Changing a nanobody against an ASCH domain protein, step by step

The target was an ASCH domain-containing protein from Alphaproteobacteria, possibly one domain of a longer chain. Its site combined aromatic rings, prolines and positively charged side chains.

Target sequence: MADTIPAITVWQPWATLIALKLKPWEFRKWPAPKSLVGRRLAIHAGARPMKKDELKELLLMLRKEGEMGTGLEVEPSIELLERCLAGLALPLSHIVCTVRLGTPILASQLPARYVDSDRINHQMFAWPMEEVRALEPPVPATGAQGFWNWKGADAHG

Starting nanobody sequence: QVQLQESGGGSVQAGGSLKLSCAASGRTFSTYDVGWFRQAPGQDREFVATIFINNFTVYADSVKGRFTISRDNAKNTGYLQMNSLKPEDTAVYYCAAYSDGYSFLVFREFYWGQGTQVTVSS

Predicted complex (target, then binder):
Amino acid sequence: MADTIPAITVWQPWATLIALKLKPWEFRKWPAPKSLVGRRLAIHAGARPMKKDELKELLLMLRKEGEMGTGLEVEPSIELLERCLAGLALPLSHIVCTVRLGTPILASQLPARYVDSDRINHQMFAWPMEEVRALEPPVPATGAQGFWNWKGADAHG
Amino acid sequence: QVQLQESGGGSVQAGGSLKLSCAASGRTFSTYDVGWFRQAPGQDREFVATIFINNFTVYADSVKGRFTISRDNAKNTGYLQMNSLKPEDTAVYYCAAYSDGYSFLVFREFYWGQGTQVTVSS
């Protein structure tokens, strides 16, 4: 019996936004491997610190273009990001949630509220982040690039 | 920094084969997912194939079964073997490398080659 699940590393604040169900789509230039579609996927917050200029840019986009420009639930995301600018630290190098990986689709095929923008365009693939299960507390883990296997899943059956 | 240079393009008759290469310099390929995209005149650049760091592969439906993506990290080179070519495969083919932090903000570290022309005549 396999006691690991596949994991991907996502930089903050994006990992926490997924864990809070504020980011229903992970946008990538290509689709996910078909063998992983429908399976649980661990979301690992990477080691990279958040940068203030990137947070400010994202806040501006949220206020100017809303869900269409960001793919995020607007008001709760603004609230989180303002707290991050004010000094709130988010987990780094931790698994923050698991999701069920839905079938990727082109961003142009998403509901109208996620139409093309400067940050999300019709050439990208949207990876659905479904059935989110937050880990409370988040679990320390050293990530890897690409898809990797998280062995910490067997510690909590 | 990584720099990518494609080679192996050219003209071929329908049904023929070509093998594209993507030579990387600067950093090693072993820390990147590698992809191939193509762009026909008057169209947007479209996804063709990718090979992840852990060697999972994904193909566009239009090329599945005909194209095979691979890489040789020791040679810092990615490959796209293209078989059973059709006139619809005519395009400029671009190699791409992608690393770290799988969110749309990290596409700032998305590297492209200059492209190589593939022309398939009927």

All structures and outcomes here were computed, and none was measured in an experiment. Residues are numbered sequentially along each chain, without an antibody numbering scheme. Every step changed the best nanobody so far, called the baseline, and was compared with it.

The first step, F to W at position 52 in CDR2, was predicted to diminish binding greatly. The phenylalanine had rested against target W30, P33 and F147, whereas the tryptophan variant could not be placed reliably. The larger ring may have been too bulky for that space, and F52 stayed.

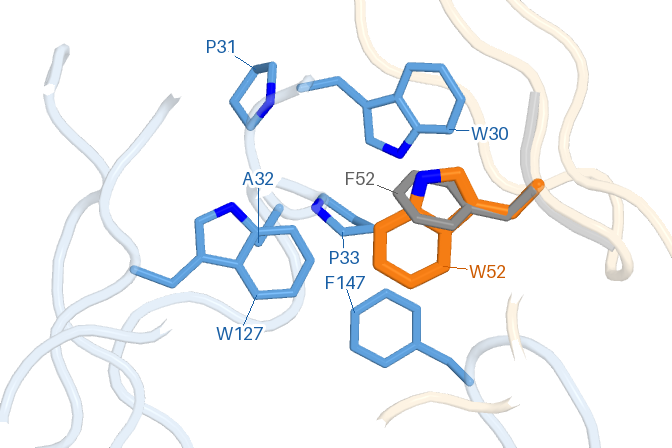
F to W at position 52, overlaid on the earlier pose, with the old side chain gray, the new one orange and target residues, including W30, P33 and F147, blue. Dashes in these pictures mark polar contacts in a single prediction; the text counts only contacts that most of the models share.

Changing F to L at position 104 and V to R at position 106, both in CDR3, gave a poorer predicted binder. Leucine still touched target W14, and neither residue at 106 had a lasting partner, so the contacts did not explain the decline. Both changes were dropped.

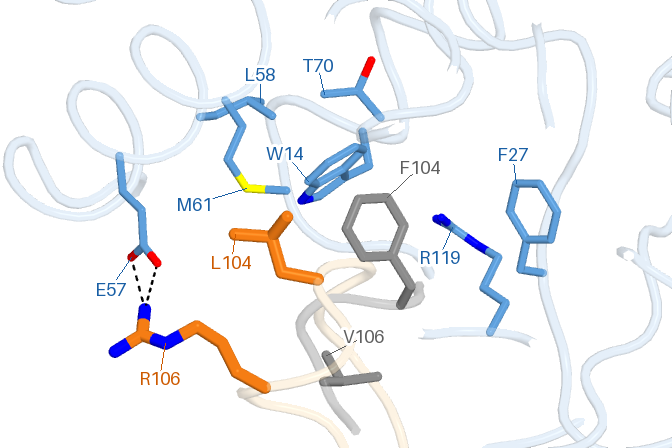
F to L at position 104 and V to R at position 106, with target W14, L58 and M61.

With V to I at position 106 and F to A at position 110, the modelled interface deteriorated. Isoleucine reached target W11 and E54, and binder L105 met target M61, but alanine lost the phenylalanine's contact with target K29. That loss perhaps outweighed the gains. The starting design remained the baseline.

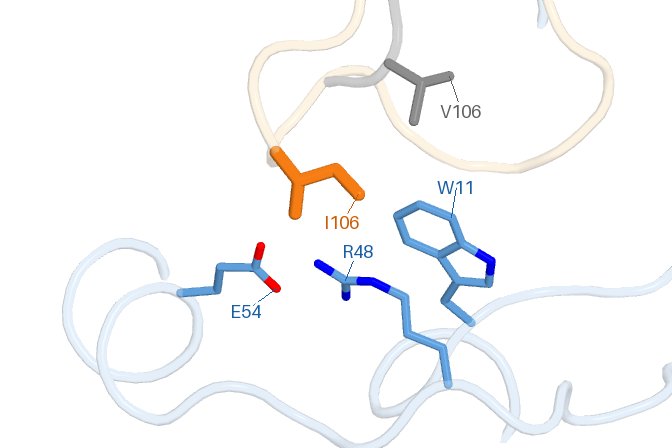
V to I at position 106 with target W11, R48 and E54, the old binder overlaid on the new pose.

The next step combined D to G at position 33, Y to R at position 102, L to F at position 105 and F to R at position 107, and was predicted to be highly deleterious. Binder D33 in CDR1 had touched target W30, and binder L105 had touched target R119. No dependable pose emerged to single out a cause, and the set was discarded.

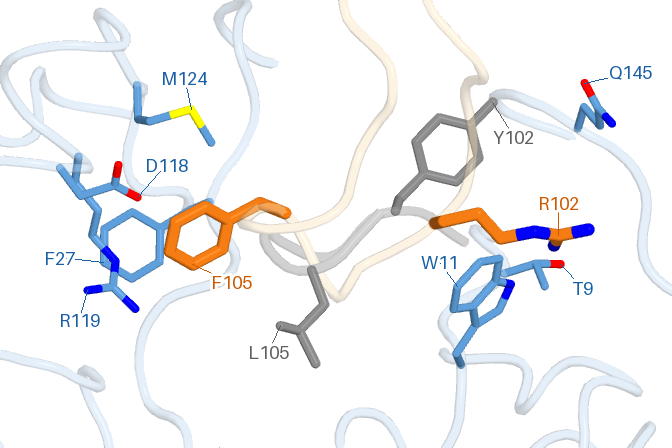
L to F at position 105 and Y to R at position 102, with target T9, W11 and R119.

Y to S at position 98 with G to R at position 101, both in CDR3, was predicted to boost binding. Serine kept the tyrosine's contact with target W30 and added K29, while arginine lay against target W11, which glycine had only grazed. Target W30 also gained a hydrogen bond from binder D33 and a contact with binder A96. Removing the bulky tyrosine may have let that ring settle in, although neither change was tested alone. The pair entered the baseline.

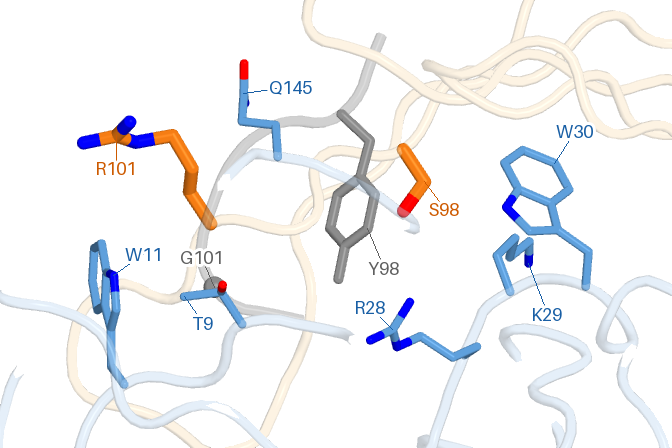
Y to S at position 98 and G to R at position 101, with target W11, K29 and W30.

The modelled interface improved with the lone change of F to D at position 110. The phenylalanine had leaned on target K29 and H122; aspartate stayed against K29 and formed a salt bridge with it. Pairing opposite charges apparently more than repaid the loss of the hydrogen bond from binder D33 to target W30. D110 was carried forward.

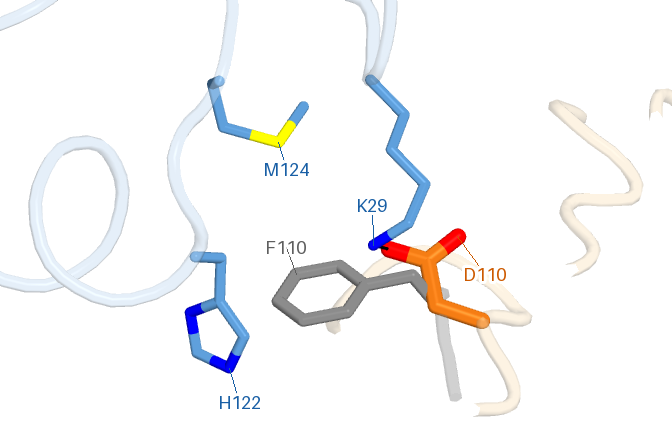
F to D at position 110, with target K29, H122 and M124.

Together, D to R at position 33, V to P at position 34, N to S at position 54 and S to A at position 98 made a far poorer predicted binder. Binder D33 and S98 had both touched target W30, and binder N54 had hydrogen-bonded to the backbone of target F147. The variant had no trustworthy placement and was dropped. Arginine may have crowded W30, or proline distorted the nanobody's backbone.

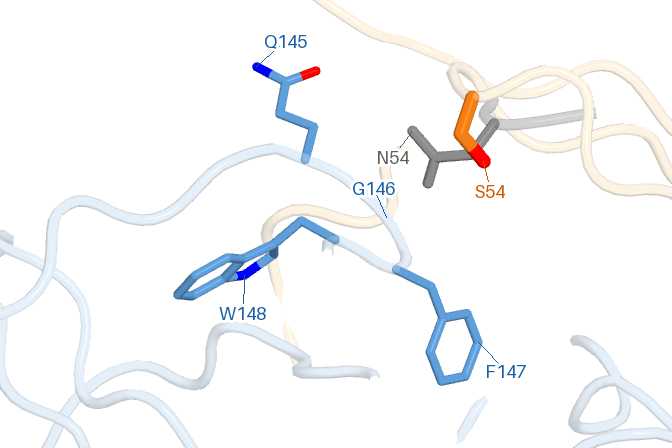
N to S at position 54, with target G146, F147 and W148.

T to Q at position 31 in CDR1 and I to H at position 53 in CDR2 were predicted to diminish binding sharply. Position 31 still only brushed target Q145. Histidine kept the isoleucine's contact with Q145 and added packing and a hydrogen bond to the backbone of target G146. These apparent gains left the result unexplained, and the baseline stood.

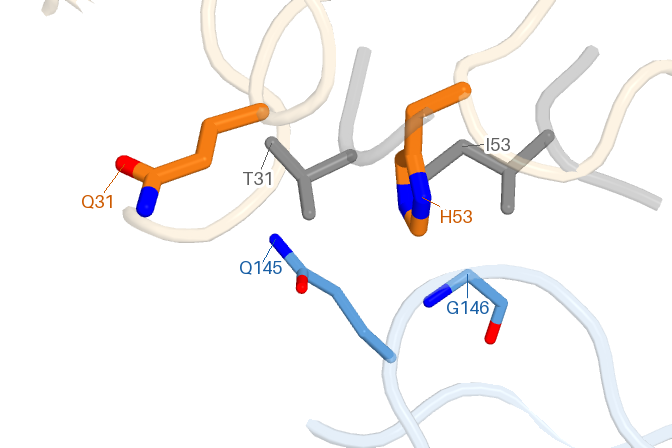
I to H at position 53 and T to Q at position 31, with target Q145 and G146.

A to L at position 97, at the start of CDR3, was predicted to be about neutral. Alanine had scarcely reached target W30, and leucine merely skimmed K29 and W30, so the extra bulk seemed to add little. Elsewhere, binder A96 gained target K29 while binder F104 lost target M61. The change was not kept.

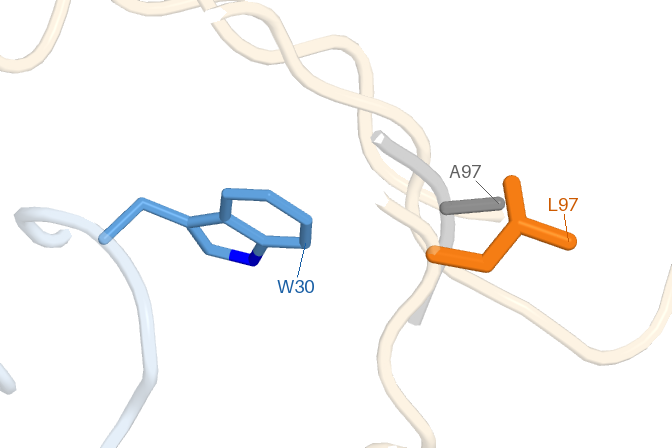
A to L at position 97, with target W30.

After V to L at position 34, F to P at position 52, N to I at position 54 and Y to R at position 102, the modelled interface deteriorated severely. Proline gave up the ring's contacts with target W30, P33, W127 and F147, and isoleucine's nonpolar side chain could not replace the hydrogen bond to F147. Arginine reached target W11 but lay near target R48, another positive charge. Any of these could have hurt, and none was retained.

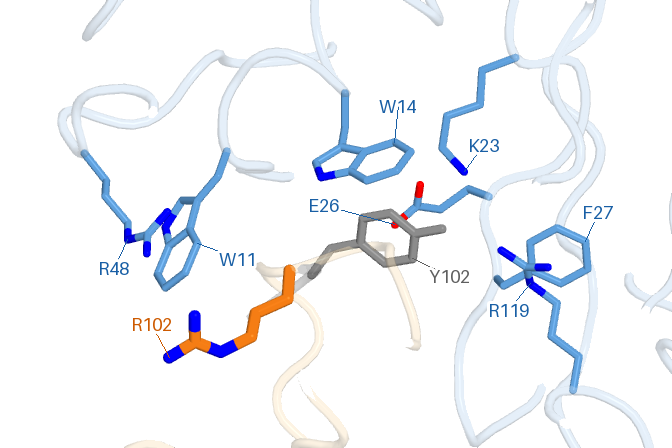
Y to R at position 102, with target W11, E26 and R48.

V to I at position 58 in CDR2 with D to Q at position 110 was predicted to be strongly deleterious. Isoleucine covered target P31 and P33 as valine had, but uncharged glutamine lost the salt bridge to target K29. That was a plausible cause, though binder R108 also lost a hydrogen bond to the backbone of target F27. The baseline was unchanged.

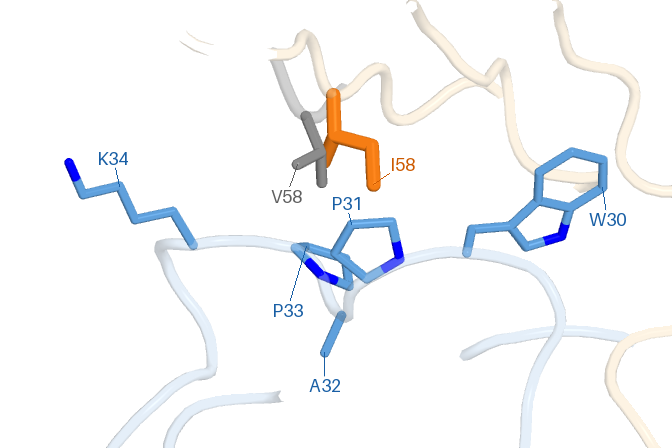
V to I at position 58, with target P31, A32 and P33.

Changing S to K at position 99, R to H at position 101, F to N at position 104 and F to P at position 107 produced a better predicted binder. Where arginine had touched target W11 and Q145, histidine lay against target R28 and hydrogen-bonded to it. Asparagine kept target W14 but gave up E57, L58 and M61, and binder L105 joined it on W14. Positions 99 and 107 made little or no contact, though proline may have helped shape CDR3. The whole set entered the baseline, with no single change to credit.

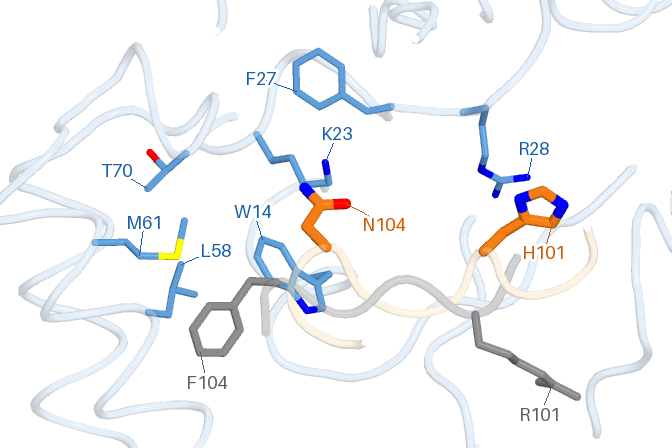
F to N at position 104 and R to H at position 101, with target W14, R28 and M61.

G to Q at position 35, F to I at position 56, R to Y at position 108 and D to M at position 110 were jointly predicted to diminish binding greatly. Isoleucine barely reached target F147, where the ring had covered P33, L36 and F147, and methionine lost the salt bridge to target K29. Tyrosine gained K29, but the nanobody shifted and its D33 left target W30, possibly crowded by the new glutamine. The set was rejected.

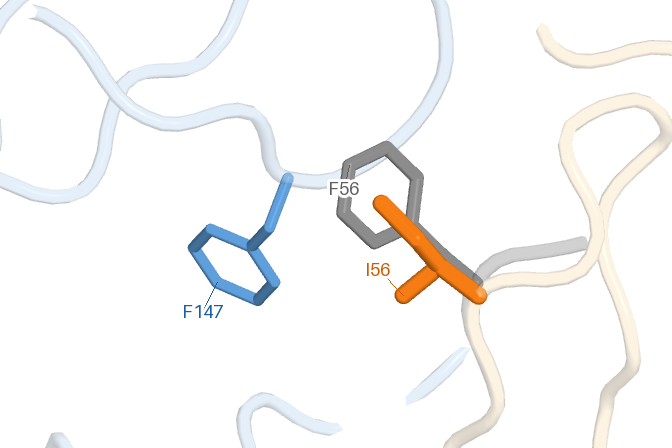
F to I at position 56 with target F147, the old binder overlaid on the new pose.

With I to T at position 53, Y to W at position 59, N to H at position 104 and L to N at position 105, the modelled interface deteriorated. Binder I53 had lain against target Q145 and G146, binder N104 against W14, and binder L105 against W14, E54 and M61. Their replacements made only glancing contact, and position 59 stayed peripheral. Lost nonpolar packing probably contributed, and the baseline held.

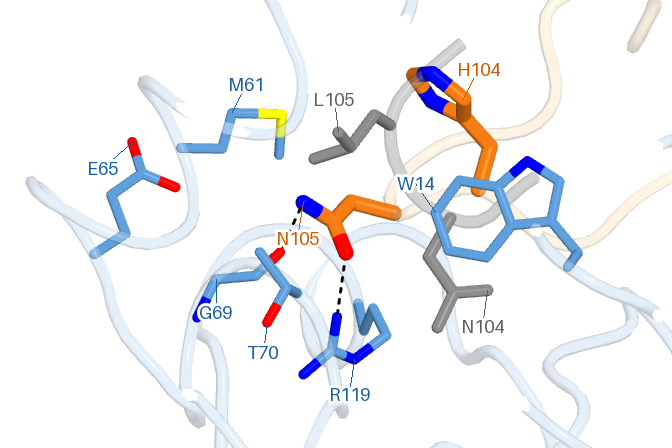
L to N at position 105 and N to H at position 104 with target W14, M61 and G69, the old binder overlaid on the new pose.

Combining G to I at position 35, N to Y at position 54, Y to F at position 102 and D to K at position 110 gave a much poorer predicted binder. In the baseline, binder N54 had hydrogen-bonded to target F147, and binder Y102 had rested on target T9 and W11. The variant could not be positioned with confidence and was dropped. Lysine might have repelled target K29, the aspartate's former partner.

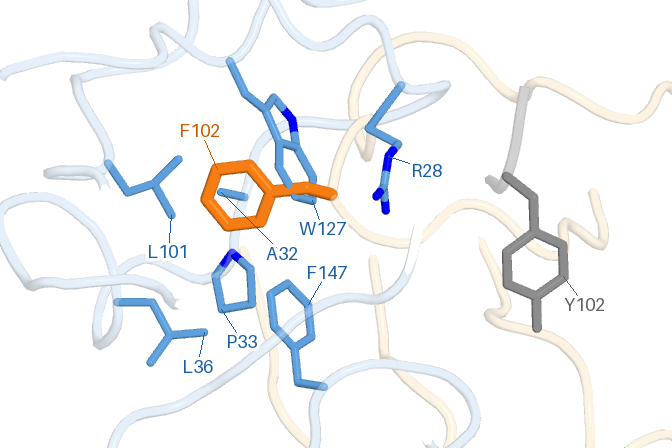
Y to F at position 102, overlaid on the earlier pose, with target R28, W127 and F147.

On its own, N to L at position 104 was predicted to be deleterious. Leucine kept target W14 and added T70, but binder H101 traded its packing on target R28 for W11. Asparagine may have supported a better arrangement of the loop, and it stayed.

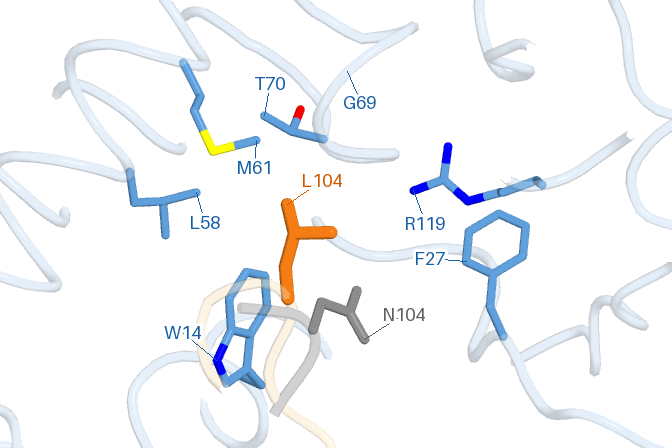
N to L at position 104, with target W14, M61 and T70.

V to P at position 106 and D to Q at position 110 were predicted to diminish binding. Proline lost the valine's contact with target W11, and binder F56 left target L36. Glutamine hydrogen-bonded to target K29, probably a weaker substitute for the salt bridge. Neither change was adopted.

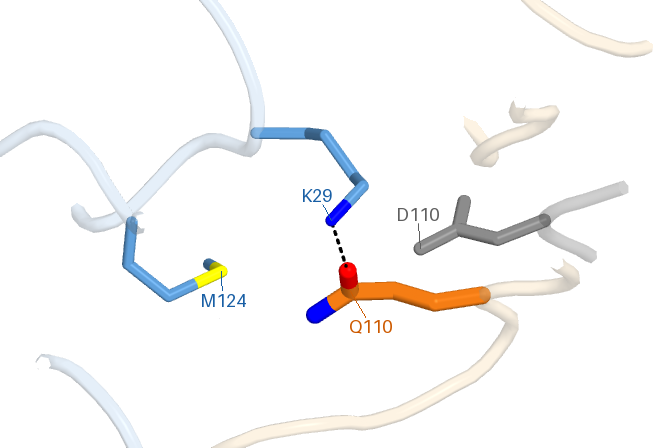
D to Q at position 110, with target K29 and M124.

The best design overall carried S98, K99, H101, N104, P107 and D110. It was a far better predicted binder than the starting nanobody, and its interface was modelled with confidence.

Final nanobody sequence: QVQLQESGGGSVQAGGSLKLSCAASGRTFSTYDVGWFRQAPGQDREFVATIFINNFTVYADSVKGRFTISRDNAKNTGYLQMNSLKPEDTAVYYCAASKDHYSNLVPREDYWGQGTQVTVSS

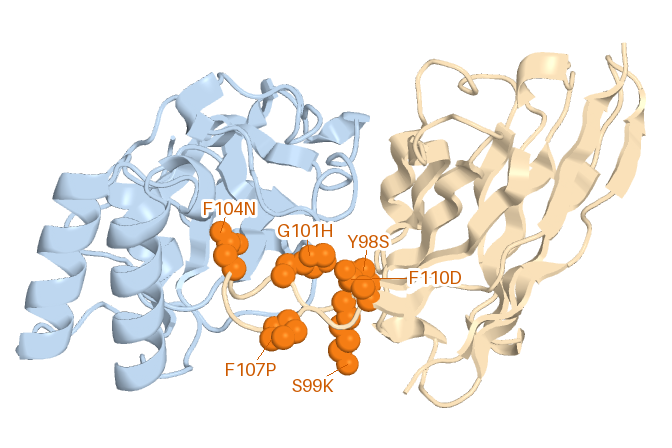
The whole final complex, with the target pale blue, the binder pale orange and side chains that differ from the start as orange spheres.

The predictions favored a binder that surrounded target W30 with D33, F37, F47, T50 and F52, alongside small residues at 96 and 98. In CDR2 they favored phenylalanines at 52 and 56 against target P33 and F147, isoleucine at 53, and asparagine at 54 to bond with the target backbone. Acidic side chains matched the target's lysines: binder D61 paired with K34, though it was never varied, and binder D110 paired with K29, the only gain traced to a single change. In CDR3, the preferred combination placed H101 on target R28, Y102 and V106 on target W11, and polar N104 beside nonpolar L105 on target W14.

The clearest things to avoid were tryptophan at 52 and leucine in place of asparagine at 104. Combined changes also argued against removing the negative charge at 110 or replacing D33, N54 or Y102. Extra contacts alone did not reliably make a better predicted binder.